The binder, an antibody Fv, covers a largely greasy, leucine-rich patch on the helices of its target, along with the loops beside it and stretches near both ends of the chain. The target is an HTH merR-type domain-containing protein from Candidatus Roizmanbacteria, possibly just one domain of it.

Target sequence: MSDKPKNQPSVSLDNLPDLMTIKEVSHLLRVSPLTIKRWGKKGKLPAIRINSRGDRRYKKEVILRLLGEEKKEE

Starting design: VH: EVQLVESGGGLVKPGGSLRLSCAASGFTLSRYSMHWVRQAPGKGLEWVSSIIGHFTNTYYADSVKGRFTISRDNSGNSLFLQMNSLRVEDTAVYYCARLVLLVTGGEYALALRNWGQGTLVTVSS VL: QSVLTQTPSASGTPGQRVTISCSGSRSDIGNYDMYWFQQFPGAAPQLLIYRNKYRPSGVPARFSGSKSDTSASLAISGLRSEDEAHYYCAAFEILLLSWVFGGGTKVTVL

Modelled complex:
Amino acid sequence: MSDKPKNQPSVSLDNLPDLMTIKEVSHLLRVSPLTIKRWGKKGKLPAIRINSRGDRRYKKEVILRLLGEEKKEE
Amino acid sequence: EVQLVESGGGLVKPGGSLRLSCAASGFTLSRYSMHWVRQAPGKGLEWVSSIIGHFTNTYYADSVKGRFTISRDNSGNSLFLQMNSLRVEDTAVYYCARLVLLVTGGEYALALRNWGQGTLVTVSS
Amino acid sequence: QSVLTQTPSASGTPGQRVTISCSGSRSDIGNYDMYWFQQFPGAAPQLLIYRNKYRPSGVPARFSGSKSDTSASLAISGLRSEDEAHYYCAAFEILLLSWVFGGGTKVTVL
């Protein structure tokens, strides 16, 4: 039986976390975490630092704007 | 005004190569993910390839992986599709399309908002 | 094979309501944001509906989209002769950064 119960992750934009970890961004864009950190150092992918260790989070809308700039509807 | 104009299509024999171009105007191409989508005669649309806006990461349909290469020239504001080892089933109109982030009522959507007119590629003996 | 299946044709007379359906072959449509494109003969596709139900500017209100767990639908109310075209459903697979298109529905205005 190849069908599975309906418990798979959704592919809708609503189901992406509002704050994504570097691992989640890496899986979405299929780039290494090192590349993502380099993009952050270049100012092209700003991260939120969430603790004294400097763990990174990325706002979903910032990630989506890498794929296309906002404001075409109006 | 946003415009996309494809060129480079034509007749080619199986095993041959073609390079398609998509000239963009009215926007900075490198700020958007760009897509190639094709349509075989009498058939539906098929996604072929994409390139991420601010970076050079590229993605391909399994049917073309290893044979096609998407690229762009930011100084010329142009997108390209290099097609090698062409097969009869690659016969199609090839469109370039721009992925745009649309916002309505606080909700986001990524959509193929802008399309070129297409260029015909015919692969035939 | 396409994972999105559409009826190949639909027809109506001017003023009627026409509904086009789109279903997934092995996955639940409810997990996708659905899109619709209109294509006139000899022309490129144009975005008609995004994210299940929203119309981009310039698309008349007589076009409406909806989605259930098992299918997506496009309805054309008040059918007009200029609505004669092919209509494609589509989904954006964000984890694959790719698009999946249905096979298309030819709408004929009688």

Every structure here is a model, and every verdict on binding is computed rather than measured. Numbering runs sequentially along each chain, with no antibody scheme. Binder residues are marked heavy or light, and all others belong to the target. Each mutant is built on the incumbent, the best design so far, and compared with it.

Q: The first mutant has histidine in place of heavy Ile52, leucine in place of heavy Tyr108, glycine in place of light Leu95 and tryptophan in place of light Leu97. The old residues touch, respectively, target Leu67; Glu61, Leu64 and Arg65; Val11 and Leu28; and Leu29 and Leu67. Is this likely to harm binding?

A: Yes, likely harmful. The model cannot place the mutant reliably. Disturbing so much nonpolar contact may be the cause, but no single substitution can be blamed.

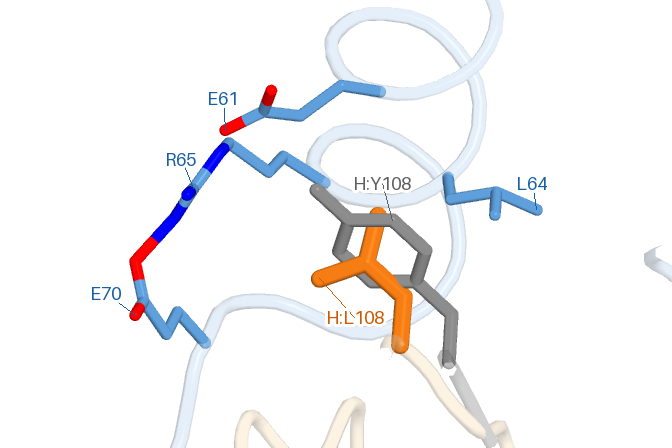
Leucine in place of heavy Tyr108, with the old side chain gray, the new one orange, and target Glu61, Leu64, Arg65 and Glu70 blue. Throughout, dashed lines are the polar contacts of just the one model drawn; the text goes by what most predictions agree on, which may be fewer bonds.

Q: Heavy Tyr32 lies against target Gly68 and Glu69, heavy Leu110 against Leu67, and light Tyr32 against Val11, which light Phe92 grazes. Could histidine, tyrosine, leucine and isoleucine in their respective places boost binding?

A: No, they likely reduce it. Again no trustworthy pose emerges, so contacts cannot tell us why. The starting design remains the incumbent.

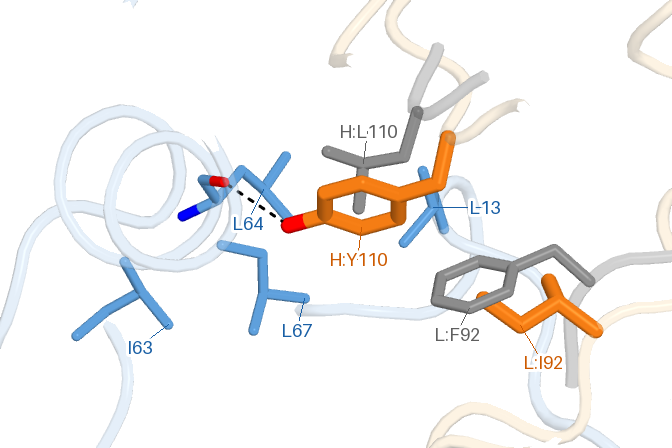
Tyrosine in place of heavy Leu110 and isoleucine in place of light Phe92, with target Leu13, Ile63, Leu64 and Leu67.

Q: Assume tyrosine in place of heavy Val103, which touches target Glu70, and phenylalanine in place of light Leu95, which touches Val11 and Leu28. Is binding predicted to drop?

A: No, it is predicted to rise, and both substitutions carry forward. Heavy Tyr103 stays against Glu70, while light Phe95 keeps Leu28 and trades Val11 for Ser10 and Leu16. The larger ring may fill this nonpolar hollow better, though either change could be responsible.

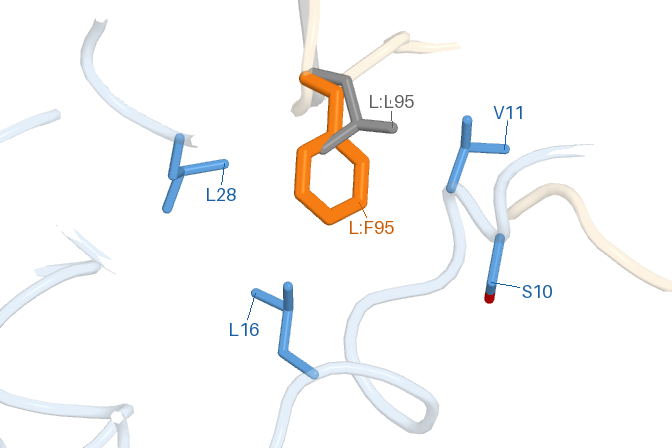
Phenylalanine in place of light Leu95, with target Ser10, Val11, Leu16 and Leu28.

Q: Light Pro56 only brushes target Glu73, and light Leu97 rests on Leu67. Does tryptophan in place of the proline, with alanine in place of the leucine, bring a predicted gain of affinity?

A: No, predicted affinity falls. Neither new residue holds a lasting contact. Alanine is probably too short to reach Leu67, although the tryptophan may share the blame.

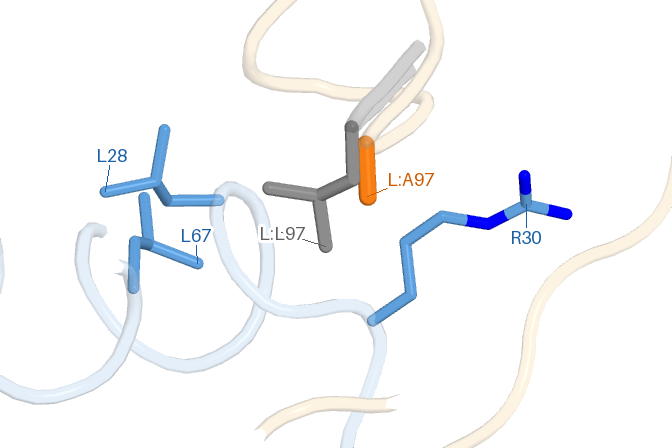
Alanine in place of light Leu97, with target Leu28, Arg30 and Leu67.

Q: Heavy Arg31 forms a salt bridge and a backbone hydrogen bond with target Glu69, and heavy Ala109 skims Leu13. Any predicted binding penalty from tyrosine in place of the arginine and valine in place of the alanine?

A: Yes, a predicted penalty. Heavy Tyr31 still leans on Glu69 but makes neither bond, and heavy Val109 finds no stable partner. Losing the charge pair is a plausible cause, though it is not tested alone.

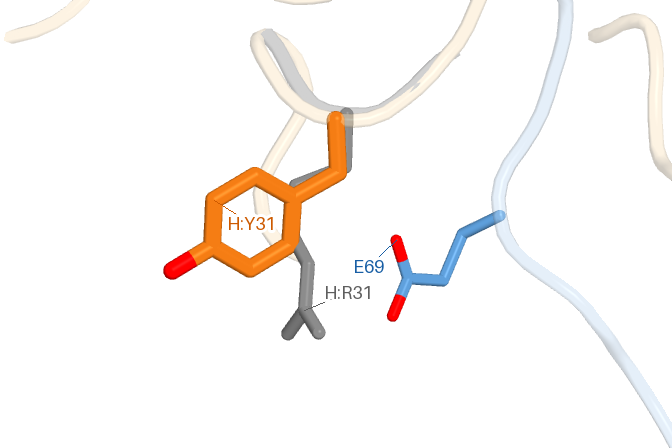
Tyrosine in place of heavy Arg31, with target Glu69.

Q: Light Ser27 sits at the rim, just grazing target Gln8. Is glutamate in place of it likely to harm binding?

A: No, likely neutral, and the incumbent stays. The glutamate makes no consistent contact, so its charge probably remains in solvent.

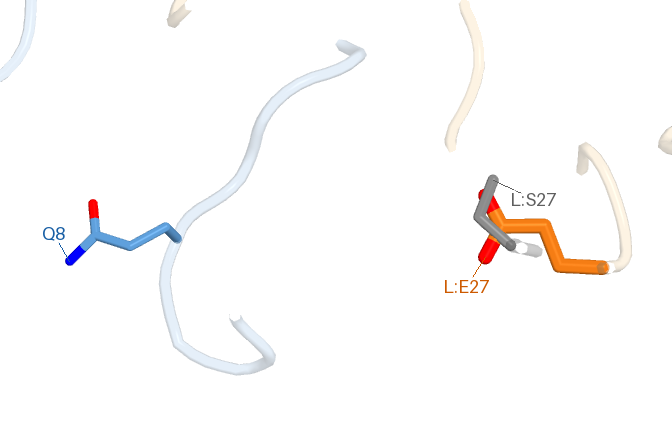
Glutamate in place of light Ser27, with target Gln8.

Q: Could glycine in place of the same light Ser27, with its faint touch on Gln8, boost binding?

A: No, binding likely stays level, so the serine remains. Glycine makes no regular contact either. When both a longer side chain and none at all are tolerated, we can infer that the position contributes little.

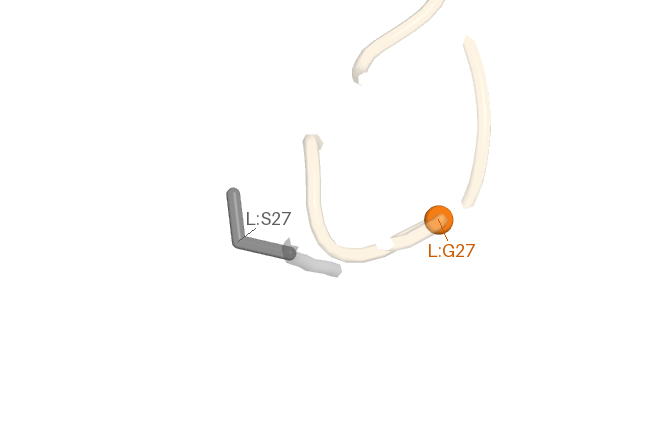
Glycine in place of light Ser27, with the old binder laid onto the new pose and no target residue near enough to draw.

Q: Assume threonine in place of heavy Asn57, phenylalanine in place of heavy Tyr103, aspartate in place of light Glu93 and phenylalanine in place of light Leu97. The asparagine brushes target Leu29, Val31 and Trp39, the tyrosine touches Glu70, the glutamate skims Val11, and the leucine rests on Leu67. Is binding predicted to drop?

A: No, it is predicted to rise, and this mutant becomes the incumbent. Heavy Thr57 meets Arg30 and hydrogen-bonds to the backbone of Leu29, a bond that heavy Tyr59 gives up. Light Asp93 settles against Val11 and light Phe97 covers Leu67, while heavy Phe103 only grazes Glu70 and Lys71. A closer fit around the leucines may help, but the credit cannot be divided.

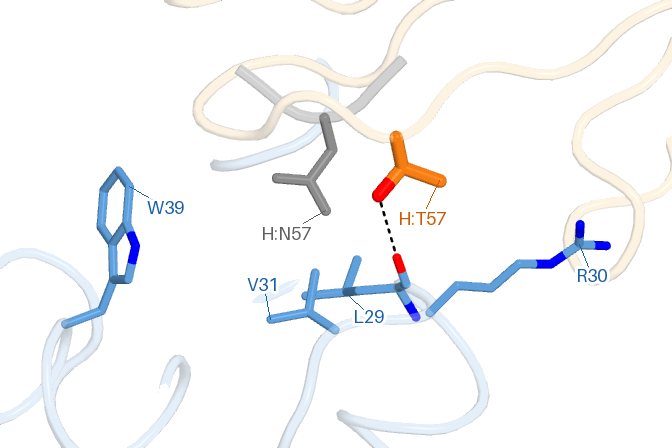
Threonine in place of heavy Asn57, with target Leu29, Arg30, Val31 and Trp39.

Q: Heavy Ile52 now lies against target Leu29 and Leu67. Is leucine in place of it predicted to be a gain-of-affinity substitution?

A: Yes, predicted affinity improves, and the leucine is kept. It touches the same partners, so the contacts do not explain the gain. Perhaps branching farther from the backbone gives a snugger fit.

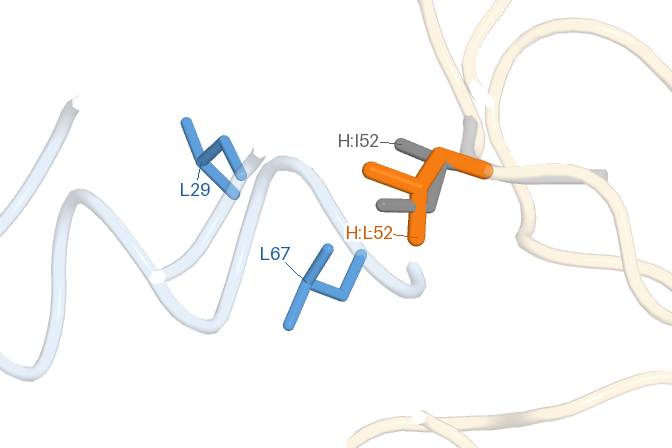
Leucine in place of heavy Ile52, with target Leu29 and Leu67.

Q: Light Asn31 touches target Ser10 and hydrogen-bonds to the backbones of Gln8 and Val11. Any predicted penalty from histidine in place of it?

A: None, and no predicted bonus either, so the incumbent stands. Histidine preserves those bonds, leans on Gln8 and adds a backbone bond with Ser10, while heavy Tyr32 loses its hydrogen bond to Glu69. The grip here may rely largely on main chain, which either residue supplies.

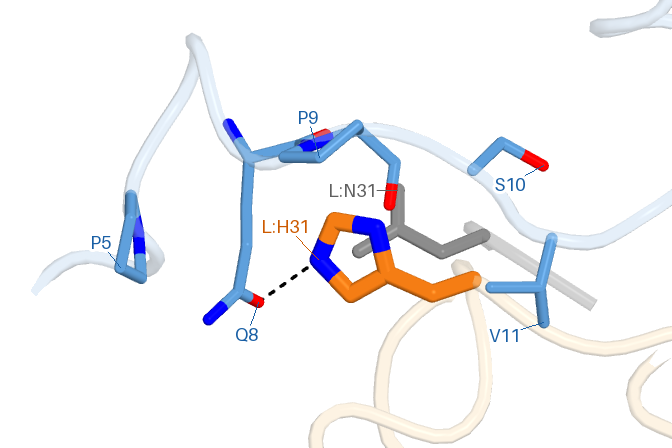
Histidine in place of light Asn31, with target Pro5, Gln8, Pro9, Ser10 and Val11.

Q: Take valine in place of heavy His54, tyrosine in place of heavy Leu101, leucine in place of light Tyr32 and valine in place of light Ile94. The old residues engage, respectively, target Trp39 and Leu66; Leu64, Arg65, Glu70 and the Lys71 backbone; Gln8 and Val11; and Leu13 and Leu28. Is this likely to harm binding?

A: Yes, likely harmful. Heavy Val54 loses Leu66, and heavy Tyr101 loses Glu70 and moves its backbone bond from Lys71 to Gly68. Light Leu32 lets go of the target, while light Val94 keeps its partners. Several losses probably add up.

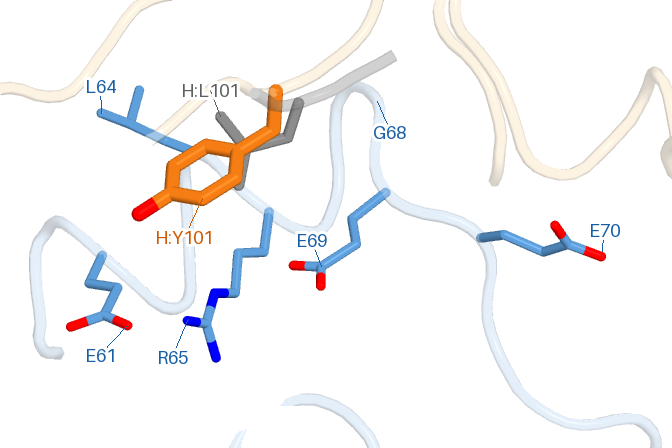
Tyrosine in place of heavy Leu101, with target Glu61, Leu64, Arg65, Gly68, Glu69 and Glu70.

Q: Heavy Tyr59 rests on target Arg30, and heavy Leu102 on Lys71 and Glu73. Could alanine in place of the tyrosine and glutamine in place of the leucine boost binding?

A: No, they likely reduce it. The alanine scarcely reaches Arg30. The glutamine hydrogen-bonds to Glu73 but leaves Lys71, which also parts from heavy Tyr32 and lies near the like charge of heavy Arg113. An exposed hydrogen bond may be poor repayment for the lost packing.

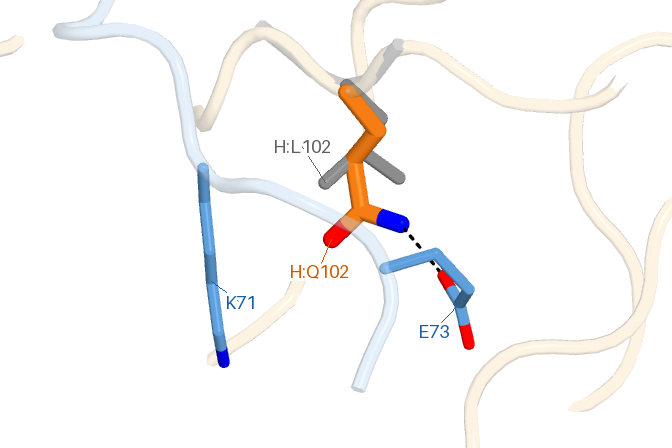
Glutamine in place of heavy Leu102, with target Lys71 and Glu73.

Q: Assume, on the light chain, phenylalanine in place of Tyr32, tyrosine in place of Asn52, leucine in place of Ile94 and serine in place of Phe95. The old tyrosine engages target Gln8 and Val11, the asparagine has no regular partner, and the isoleucine touches Leu13 and Leu28. The old phenylalanine meets Val11, Leu16, His27 and Leu28, with a backbone bond to Arg30. Is binding predicted to drop?

A: Yes, it is predicted to drop. Light Leu94 adds Val11 and Leu16, but light Ser95 retains only Val11, light Phe32 loses the Gln8 hydrogen bond and moves to Ser10, and light Tyr52 stays unengaged. The binder shifts position, and heavy Arg31 loses its salt bridge. Emptying the ring's hollow may contribute.

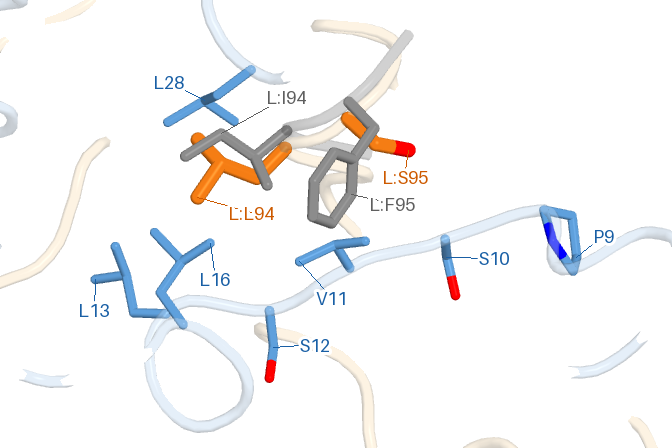
Leucine in place of light Ile94 and serine in place of light Phe95, with target Ser10, Val11, Leu13, Leu16 and Leu28.

Q: Heavy Phe55 sits among target Leu29, Val31, Trp39 and Leu66. Is tyrosine in place of it predicted to be a gain-of-affinity substitution?

A: No, predicted affinity falls sharply. The ring keeps Val31 and Trp39 and reaches Thr35, but leaves both leucines. A hydroxyl is costly to bury without a partner, and it probably forces the ring out of its nonpolar seat.

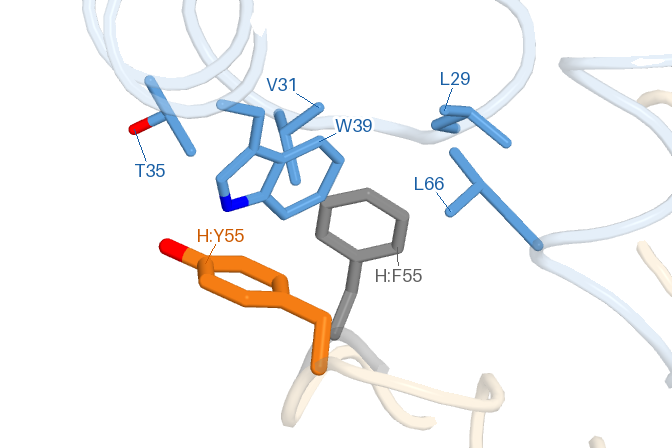
Tyrosine in place of heavy Phe55, with target Leu29, Val31, Thr35, Trp39 and Leu66.

Q: Light Ser57 hydrogen-bonds to target Glu73 through both backbone and side chain. Any predicted penalty from valine in place of it?

A: None, and no predicted bonus either, so the serine stays. Valine gives up the bonds and lies against Glu73 and Glu74. This end of the target is probably mobile and wet enough that either arrangement serves.

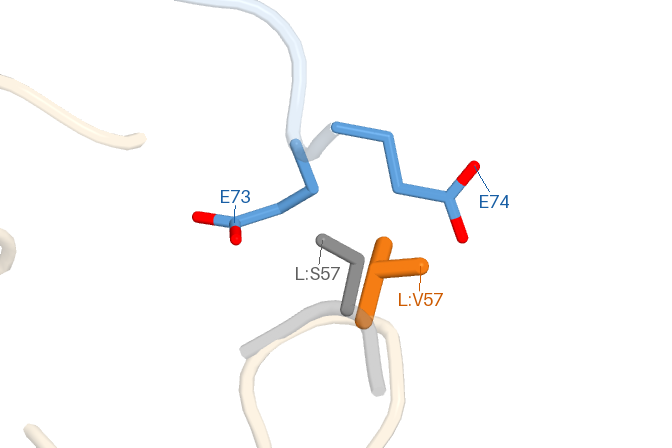
Valine in place of light Ser57, with target Glu73 and Glu74.

Q: On the heavy chain, take proline in place of Leu52, phenylalanine in place of Tyr59, arginine in place of Tyr108 and histidine in place of Arg113. The old residues meet, respectively, target Leu29 and Leu67; Arg30; Glu61 and, by a hydrogen bond, Arg65; and Glu73, by a salt bridge. Is this likely to harm binding?

A: Yes, likely very harmful. Heavy Pro52 loses Leu29 and hardly reaches Leu67. Heavy Arg108 pairs with Glu70 but sits near the positive Arg65, heavy His113 trades the salt bridge for contact with Lys71, and heavy Phe59 keeps Arg30. Lost packing and charge repulsion may both contribute.

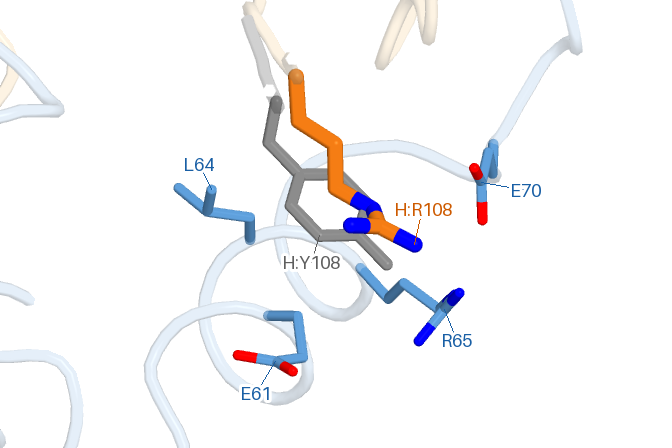
Arginine in place of heavy Tyr108, with target Glu61, Leu64, Arg65 and Glu70.

The best design is therefore the ninth mutant, carrying heavy Leu52, Thr57 and Phe103 with light Asp93, Phe95 and Phe97. It is predicted to bind far better than the start, with moderate confidence in the modelled interface.

Final design: VH: EVQLVESGGGLVKPGGSLRLSCAASGFTLSRYSMHWVRQAPGKGLEWVSSILGHFTTTYYADSVKGRFTISRDNSGNSLFLQMNSLRVEDTAVYYCARLVLLFTGGEYALALRNWGQGTLVTVSS VL: QSVLTQTPSASGTPGQRVTISCSGSRSDIGNYDMYWFQQFPGAAPQLLIYRNKYRPSGVPARFSGSKSDTSASLAISGLRSEDEAHYYCAAFDIFLFSWVFGGGTKVTVL

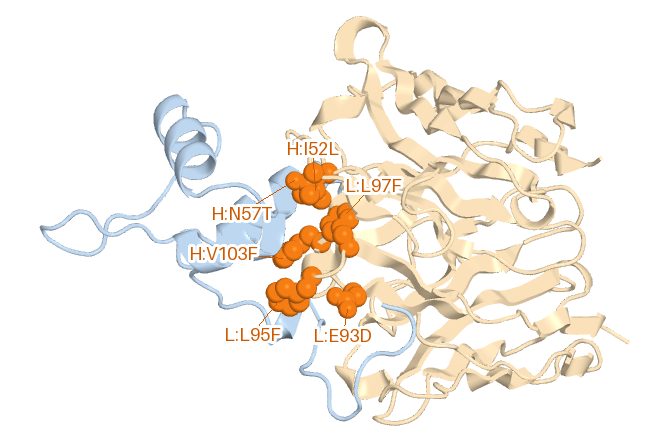
The whole final complex, with the target pale blue, the binder pale orange and the side chains that differ from the start as orange spheres.

What does this target want? The predictions favor well-fitted nonpolar side chains on its leucines. Single substitutions give the clearest evidence: leucine at heavy 52, against Leu29 and Leu67, and phenylalanine without a hydroxyl at heavy 55, beside Trp39 and Leu66. Grouped substitutions suggest phenylalanine at light 95, near Leu16 and Leu28, and at light 97, over Leu67.

Around that core, the predictions favor keeping heavy Arg31 and Arg113 opposite Glu69 and Glu73, heavy Leu101 and Leu102 along the target's tail, heavy Tyr108 at Arg65 and light Tyr32 at Gln8, though none is tested alone. Light 27, 31 and 57 tolerate the changes tried but offer no gain. The things to avoid appear to be shrinking the core side chains, adding polar groups among the leucines and placing positive charge beside Arg65.